# Designing a minibinder against a MarR-type protein

The target was an alphaproteobacterial protein containing a MarR-type helix-turn-helix domain. Its binding site was mostly helical, with hydrophobic patches among polar and charged side chains.

Target sequence: MDSFQEAELNRFITFRIARLHAKLNIQAAKLLAETAGLSLTQWRIIALLGNMGQCNSSDLVRVSAMDKGLLSRRLKSLVQEGLVVSMVDRSDSRVHPLRLSAKGRRLFEETLPHTRRRQAAIRASLTDEELETLFTIFEKLDRAAELTEFD

The starting design was a helical minibinder of 71 residues: MKNVDPDSPADLEAAAAELFFGGPEQLAEFEAVRDEDNGAVRSFLGMFETYLARVLRDPERRRSLAEWARR

In silico complex, binder last:
């Protein structure tokens, strides 16, 4: 049982990371809904295909690191909406090449600048020195997250 | 925050919302996007719900949260 007082919850690194991650995801979800009518998962799929051009469905599962069931459902909806094209590979019927349709490509290109402005705005809240220190801290925390003994 | 009654679940929920989200309006923003596509938001709302349930069951935790909220 985690025993900590409420006054100190804001000083726990893990709590602060969880809250920040959720806040950033709300911000992204609002942006995508407003500018493109997309969910976070839909955008991730569209952006991967936009950057990769064409890939197999198995490659998309691997690269995206998403839950396979969620990916499958969202991919199916994107094909039904005419944003993604799923093709049949004559050499292996289990392989389904995927790419953006013309409509999907336009949505990707129209949405991408909004996401880049968001990233720039987040970075602008920090000085150059703070930004450099932040990535050093991320590296240290990545290593700390691999610890298996706590003495 | 002003008077928080440790025997009022509504006051405690508002105080917990202040601690987790910055207030009830911010909590409502999180709840509005609670869906399967936003796992980070859903997870943090789960932490909030778990925390609040623990507070409501424990008089010492109710008092502690109420004291924090008065600062």
């Amino acid at each position: 049982m985690d025993s900590f007082q409420e006054a100190e919850l804001n000083r726990f690194i893990t709590f602060r990371i969880a809250r920040l991650h959720a806040k950033l995801n709300i911000q992204a979800a609002k942006l995508l809904a407003e500018t493109a009518g997309l969910s976070l998962t839909q955008w991730r799929i569209i952006a991967l295909l936009g950057n990769m051009g064409q890939c197999n469905s198995s490659d998309l599962v691997r690269v995206s690191a998403m839950d396979k069931g969620l990916l499958s459902r969202r991919l199916k909806s994107l094909v039904q909406e005419g944003l993604v094209v799923s093709m049949v590979d004559r050499s292996d019927s289990r392989v389904h090449p995927l790419r953006l349709s013309a409509k999907g490509r336009r949505l990707f290109e129209e949405t991408l600048p909004h996401t880049r402005r968001r990233q720039a705005a987040i970075r602008a809240s920090l000085t150059d020195e703070e930004l450099e220190t932040l990535f050093t801290i991320f590296e240290k925390l990545d290593r700390a997250a691999e610890l298996t003994e706590f003495d | 925050m002003k008077n928080v009654d440790p025997d009022s679940p509504a006051d405690l929920e508002a105080a917990a919302a202040e601690l987790f989200f910055g207030g009830p309006e911010q909590l409502a923003e999180f709840e509005a996007v609670r869906d399967e596509d936003n796992g980070a938001v859903r997870s943090f709302l789960g932490m909030f719900e778990t925390y609040l349930a623990r507070v409501l069951r424990d008089p010492e935790r109710r008092r502690s949260l109420a004291e924090w909220a008065r600062r």

All structures and binding outcomes here came from computation, and none was measured. Each mutant was made from the parent, meaning the best design up to that point, and compared with it. Mutations always refer to the binder.

## Ala40→Leu/Phe44→Tyr

In the binder's third helix, Ala40 lay against target His21 and Asn25, while Phe44 rested on target Phe15, Ala18, Arg19 and Ala22. The mutant was expected to be a much weaker binder. Leu40 kept the alanine's partners, but Tyr44 lost target Phe15, and binder Val41 left target Ile26. Added bulk may have disturbed the seating of the helix, though either mutation could have been responsible.

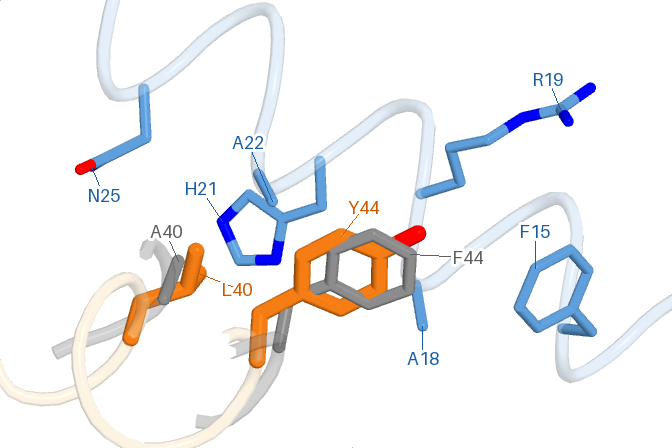
Ala40→Leu/Phe44→Tyr near target Phe15, Ala18, His21 and Asn25, with old side chains in gray, new ones in orange and target residues in blue. Only one of the repeated predictions is pictured each time, with dashes for its possible hydrogen bonds; a bond that most other predictions lack is treated as absent in the text.

## Asn38→Asp/Phe44→Trp

Asn38, in the loop before the third helix, hydrogen-bonded to target Asn25. It was changed together with Phe44, the ring on the patch around target Ala18. This pair scored below the parent. Asp38 formed a salt bridge with target Arg44 and Trp44 retained the phenylalanine's partners, but binder Phe20 lost target Leu9. The larger indole might have shifted nearby packing, although this mutant alone could not separate the two effects.

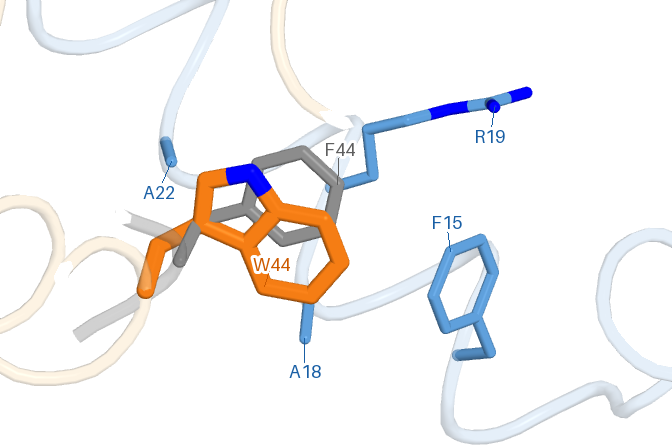
Phe44→Trp beside target Phe15, Ala18, Arg19 and Ala22.

## Phe20→Leu/Ala40→Ser

Phe20, in the first helix, covered target Leu9 and Phe15, and Ala40 faced target His21 and Asn25. Replacing both was predicted to be severely damaging. The binder could no longer be placed reliably, so its contacts could not be read. A smaller hydrophobe at 20 or a polar hydroxyl at 40 could each have weakened the packing.

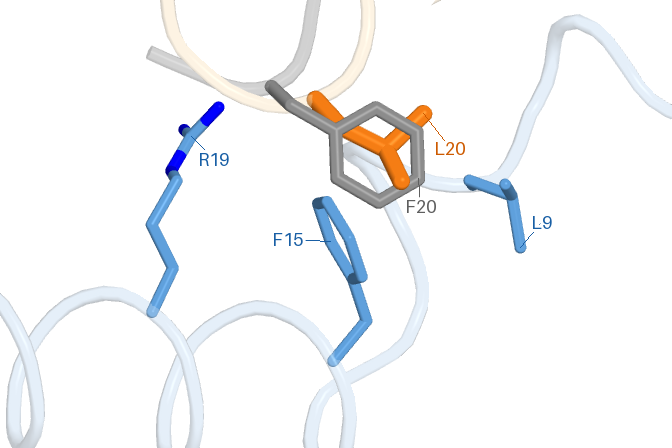
Phe20→Leu with target Leu9, Phe15 and Arg19.

## Phe44→His

Here Phe44 alone was exchanged, at its seat on target Phe15, Ala18, Arg19 and Ala22. The mutation was expected to reduce affinity sharply. His44 lost target Ala18, and a new hydrogen bond from binder Arg61 to the backbone of target Asp2 did not compensate. The smaller, more polar imidazole was probably a poor match for this largely nonpolar surface.

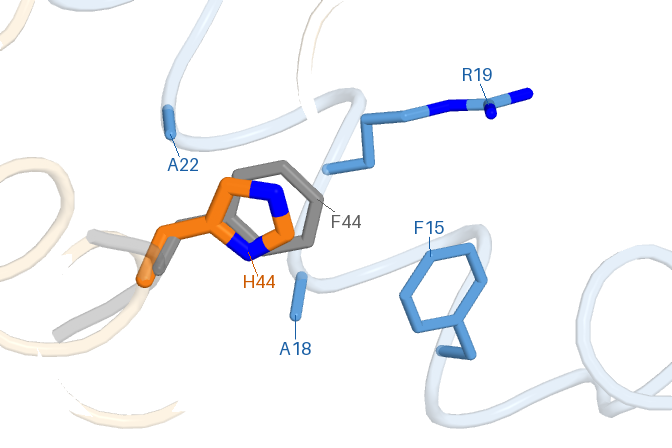
Phe44→His against target Phe15, Ala18, Arg19 and Ala22.

## Asn38→Gln/Met47→Trp

Asn38 made its hydrogen bond to target Asn25, and Met47, in the third helix, touched target Ala18. The double mutant scored far below the parent. Gln38 gave up that bond and lay against target Asp67 and Leu70, while Trp47 reached target Phe15 as well as Ala18. The change of partners suggested a displaced loop, which either larger side chain might have caused.

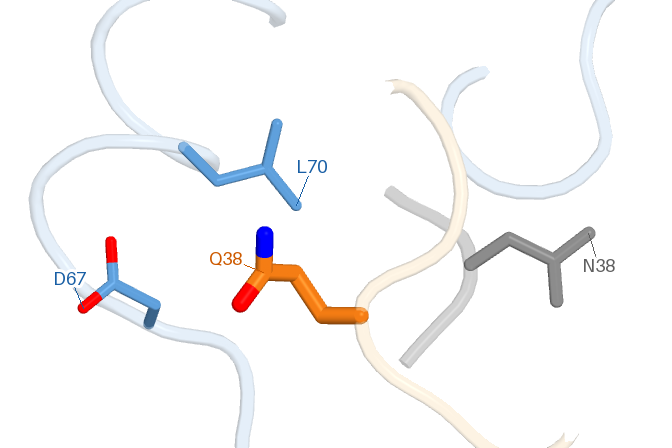
Asn38→Gln near target Asp67 and Leu70, with the old binder laid onto the new pose.

## Glu36→Gln

The loop residue Glu36 touched target Leu70 and formed a salt bridge with target Arg73. Removing its charge was predicted to be tolerated, with no clear gain, and the parent was retained. Gln36 made no persistent contact with the target. The salt bridge had apparently contributed little, as is common for ion pairs exposed to water.

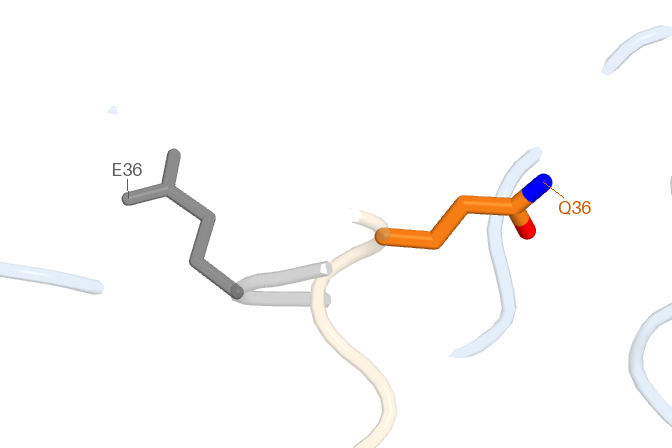
Glu36→Gln, with the old binder laid onto the new pose and no target residue close enough to draw.

## Glu29→Arg/Phe44→Glu

Glu29, in the second helix, paired with target Lys30, while Phe44 covered the patch around target Phe15 and Ala18. A far weaker binder was expected from this combination, and no dependable binding arrangement emerged. Arg29 could have repelled the lysine, and Glu44 would have put a charge on a nonpolar surface. Either might have sufficed.

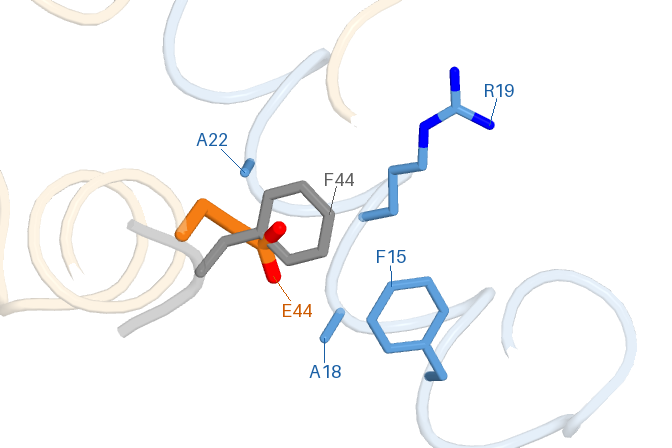
Phe44→Glu with target Phe15, Ala18, Arg19 and Ala22.

## Val41→Tyr/Arg61→Leu

Val41, in the third helix, sat against target Ala22 and Ile26. Arg61, in the fourth, formed a salt bridge with target Glu6. Together the mutations were predicted to be highly damaging. Tyr41 only grazed target Asn25, and Leu61 scarcely reached Glu6. The ring was perhaps too large for the valine's space, but the simultaneous loss of the ion pair left the cause uncertain.

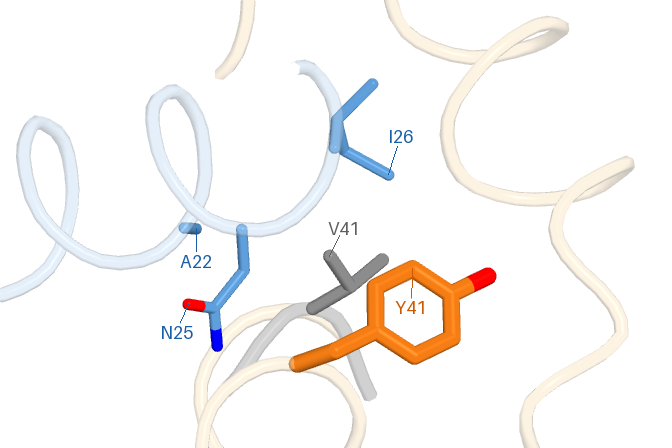
Val41→Tyr near target Ala22, Asn25 and Ile26.

## Met47→Phe/Tyr51→Arg

Along the third helix, Met47 touched target Ala18, and Tyr51 both leaned on and hydrogen-bonded to target Glu6. Changing the two was expected to reduce affinity. Phe47 contacted target Phe15 instead, Arg51 formed a salt bridge with Glu6, and binder Ser64 picked up target Gln5. These plausible new contacts did not explain the decline.

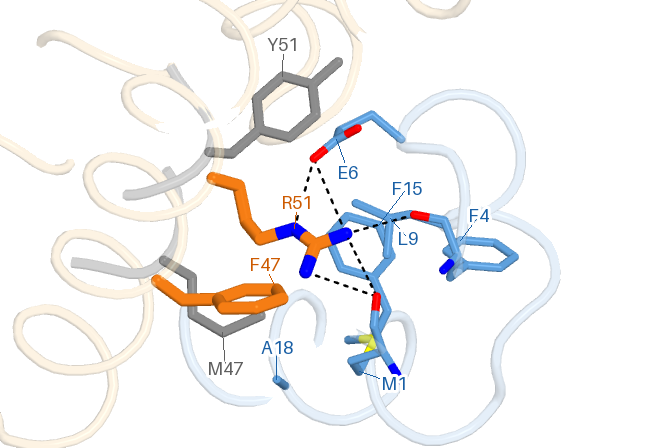
Met47→Phe/Tyr51→Arg among target Glu6, Leu9, Phe15 and Ala18.

## Ala40→Leu/Leu65→Asn

Ala40 adjoined target His21 and Asn25, and Leu65, in the fourth helix, lay against target Glu6. The mutant scored far below the parent and could not be docked with confidence. Both mutants carrying Leu40 had now fared badly, hinting at limited room there. However, Leu40 was never tested alone, and a polar Asn65 might have destabilized the binder's own helix packing.

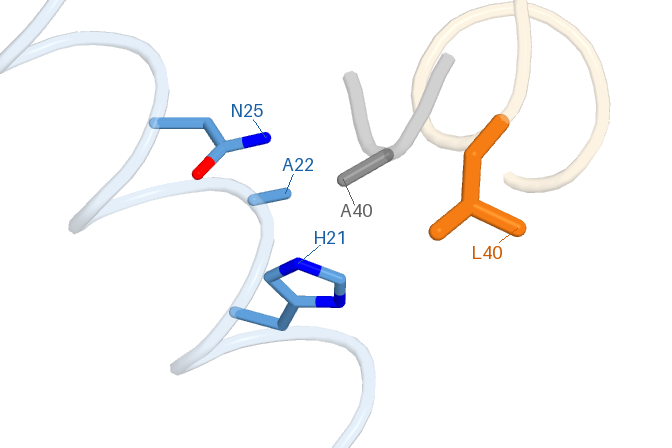
Ala40→Leu near target His21, Ala22 and Asn25, with the mutant laid onto the earlier design's pose.

## Asn38→Asp

This time Asn38, the hydrogen-bonding partner of target Asn25, was changed by itself. The mutation was predicted to be advantageous, and the mutant became the parent. Asp38 hydrogen-bonded to target His21 and Asn25 and formed a salt bridge with target Arg44. Binder Asp37 and Phe20 gained backbone-mediated hydrogen bonds with target Thr41 and Arg19, respectively, and binder Glu36 met target Asn25, although binder Glu29 lost its salt bridge.

Aspartate is about the size of asparagine, so it probably added a complementary charge without crowding the site. The result also pointed to Trp44 as the liability in Asn38→Asp/Phe44→Trp.

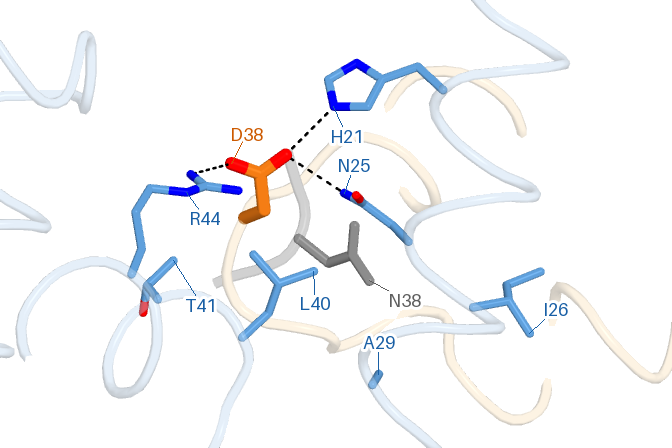
Asn38→Asp with target His21, Asn25, Thr41 and Arg44.

## Glu29→Asp

In the new parent, Glu29 merely brushed target Ile26. Shortening it gave what was expected to be a weaker binder. Asp29 restored the salt bridge to target Lys30, and binder Tyr51 gained target Leu9. Meanwhile, binder Phe20, Glu36 and Asp37 lost interactions with target Arg19, Asn25 and Ser39, respectively. Reaching the lysine with a shorter side chain may have drawn the binder away from more useful contacts.

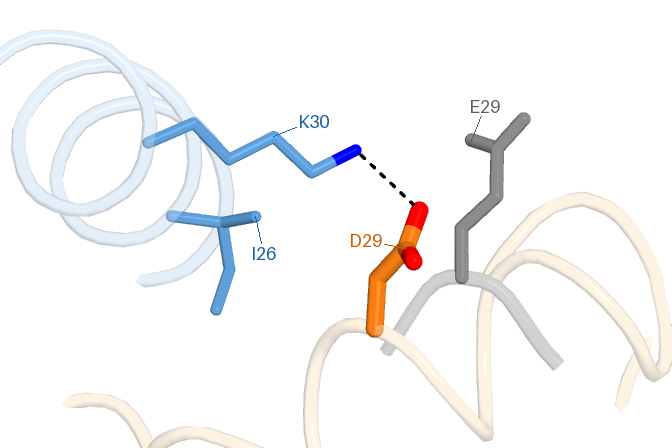
Glu29→Asp beside target Ile26 and Lys30.

## Phe20→Trp/Val41→Glu

Phe20 covered target Leu9 and Phe15, with a backbone hydrogen bond to target Arg19, and Val41 met target Ala22 and Ile26. A large reduction in affinity was expected for the mutant. Trp20 kept the packing but lost the hydrogen bond, Glu41 found no lasting partner, and the binder's loop lost several contacts. A carboxylate facing two nonpolar residues was a likely cause, though the tryptophan could have contributed.

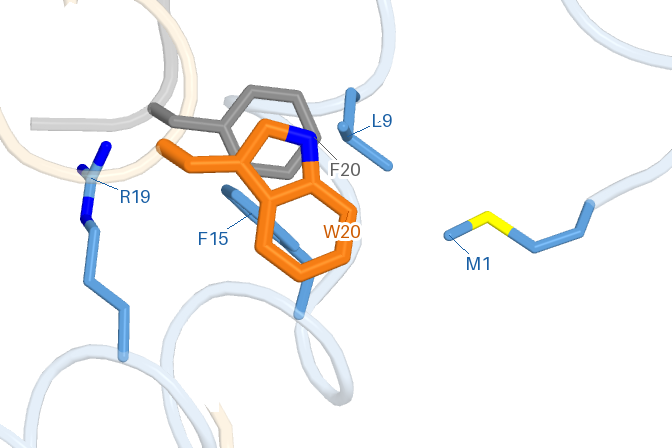
Phe20→Trp with target Leu9, Phe15 and Arg19.

## Val33→Ala/Met47→Glu

Val33, in the second helix, lay against target Ile26, whereas Met47 by now had only glancing contact with target Phe15 and Ala18. This mutant scored above the parent and replaced it, so both mutations joined Asp38. Ala33 still touched Ile26, and Glu47 remained marginal. Binder Leu19 lost its backbone hydrogen bond to target Arg19, and binder Phe44 lost target Ala22. The contacts did not account for the improvement, and neither mutation could be credited individually.

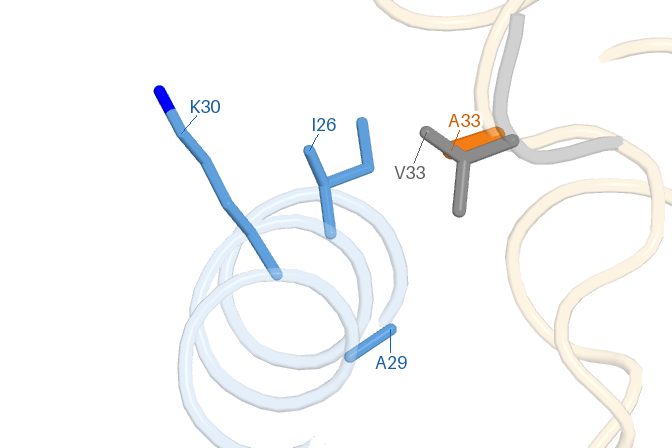
Val33→Ala near target Ile26, Ala29 and Lys30.

## Asp37→Glu/Asp38→Leu

Asp37 hydrogen-bonded to target Ser39 and Thr41 and to the backbone of target Leu40 and Thr41, and it formed a salt bridge with target Arg74. Its neighbor Asp38 engaged target His21, Asn25 and Arg44. Altering both was predicted to be very damaging, and the binder's position became uncertain. Leucine could not have reproduced the polar bonds at 38, and glutamate may have overreached at 37.

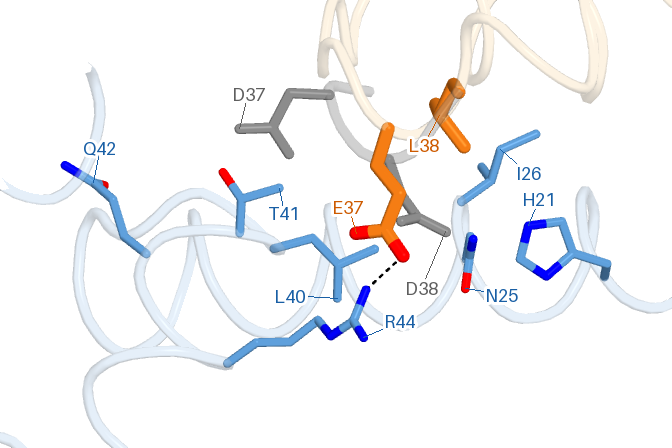
Asp37→Glu/Asp38→Leu near target His21, Asn25, Leu40, Thr41 and Arg44.

## Ser64→Asn

Ser64, in the fourth helix, hydrogen-bonded to target Glu6. The asparagine mutant scored about level with the parent and was not carried forward. Asn64 lost the bond and only skimmed target Asp2 and Glu6. That bond was probably dispensable, perhaps because binder Tyr51 offered Glu6 another donor.

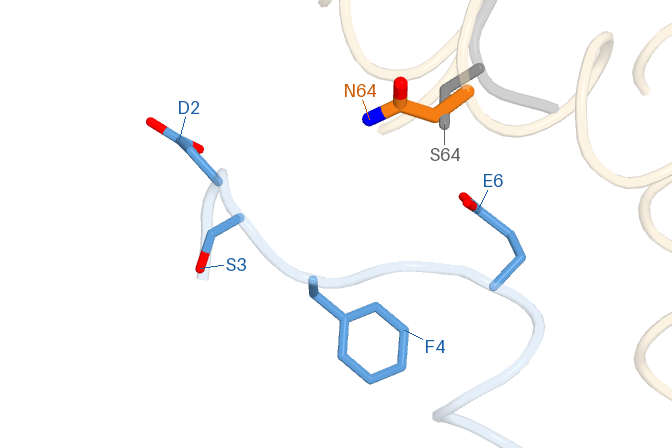
Ser64→Asn beside target Asp2, Ser3, Phe4 and Glu6.

## Asp37→Phe/Val41→Ile

Asp37 tied the loop to target Ser39, Leu40, Thr41 and Arg74, while Val41 contacted target Ala22 and Ile26. The mutant was expected to be a far weaker binder, and no trustworthy complex was obtained. A phenyl ring could make none of the aspartate's side-chain hydrogen bonds, so position 37 was the likelier cause. The modest enlargement at 41 could not be judged separately.

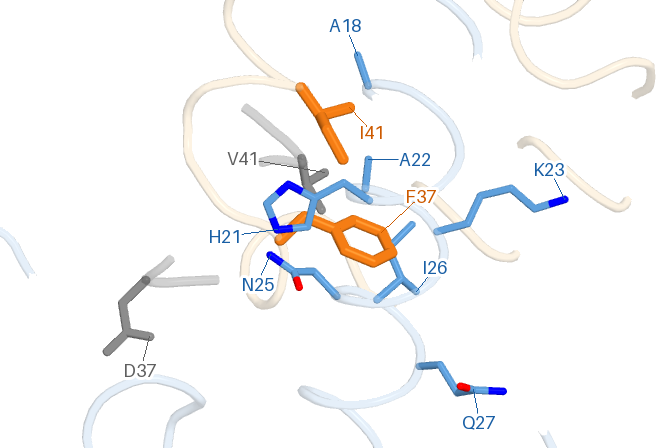
Asp37→Phe/Val41→Ile, shown with target Ala22, Asn25 and Ile26 and with the mutant laid onto the earlier design's pose.

## Asp37→Glu

On its own, this mutation added one methylene group to the residue that bonded to target Ser39, Leu40, Thr41 and Arg74. It was expected to reduce affinity greatly. Glu37 kept the Arg74 salt bridge and a hydrogen bond to Thr41, and touched target Leu70, but lost the bonds to Ser39 and the target backbone. Binder Glu29 regained target Lys30 without rescuing the mutant. Charge was evidently insufficient: the carboxylate seemed to need aspartate's exact reach.

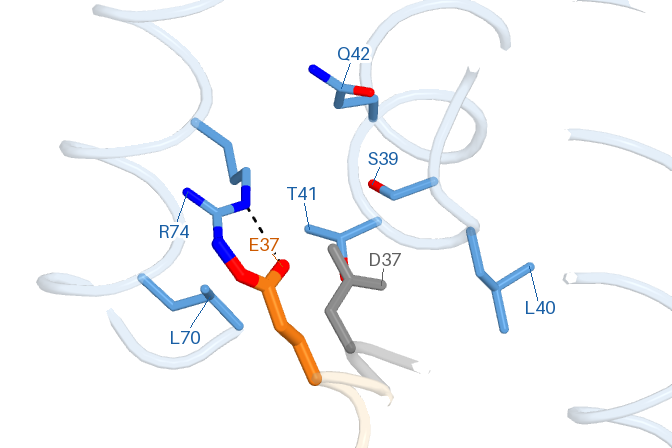
Asp37→Glu among target Ser39, Leu40, Thr41, Leu70 and Arg74.

## Asp37→Ser

Serine offered a shorter, neutral replacement for Asp37 in its network with target Ser39, Leu40, Thr41 and Arg74. The mutant scored far below the parent. Ser37 made only faint contact with Leu40 and Thr41, and the hydrogen bonds and salt bridge were gone. Taken with the glutamate result, this suggested that both length and charge mattered.

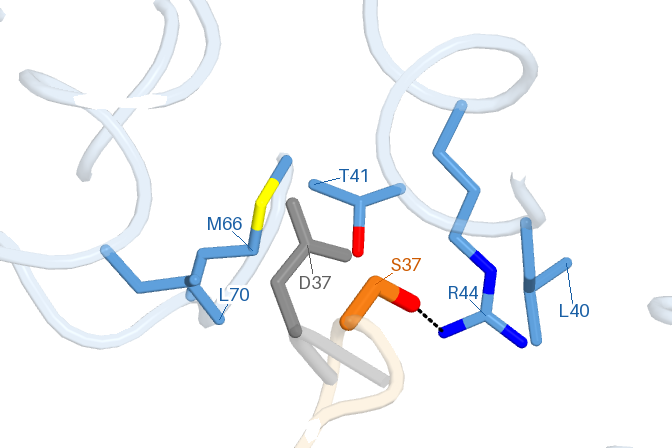
Asp37→Ser near target Leu40, Thr41 and Arg44, with the old binder laid onto the new pose.

## The final design

The best design carried Val33→Ala/Asn38→Asp/Met47→Glu. It was expected to be a much stronger binder than the starting design, and its interface was predicted with confidence.

Final sequence: MKNVDPDSPADLEAAAAELFFGGPEQLAEFEAARDEDDGAVRSFLGEFETYLARVLRDPERRRSLAEWARR

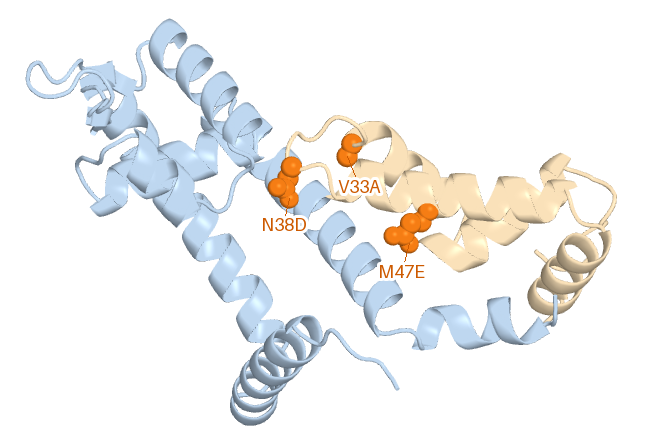
The final complex, with the target in pale blue, the binder in pale orange and side chains that differ from the start as orange spheres.

## What the target wants from a binder

The predictions favored two adjacent aspartates in the binder's loop. Asp37 fitted target Ser39, Thr41, Arg74 and the nearby backbone, where neither a longer acid nor a small neutral residue could replace it. Asp38 complemented target His21, Asn25 and Arg44.

Beside this polar anchor, they favored closely fitting hydrophobic side chains. Binder Phe44 lay on target Phe15, Ala18 and Arg19, and every mutant that replaced it fared worse. Binder Phe20 covered target Leu9 and Phe15, while Ala40 and Val41 suited the surface from target His21 to Ile26, although these three were changed only in pairs. Binder Phe30, which contacted target Ala22, Lys23 and Ile26, was never varied. Ala33 and Glu47 were favored as a pair, and the original polar contacts at binder positions 36 and 64 appeared dispensable when tested.

The changes to avoid, on these predictions, were a different length or charge at binder position 37, polar or larger side chains at 44 and, less certainly, bulk at 40 and bulk or charge at 41. An added salt bridge was no assurance of higher predicted affinity, particularly when it came at the expense of the loop's hydrogen bonds.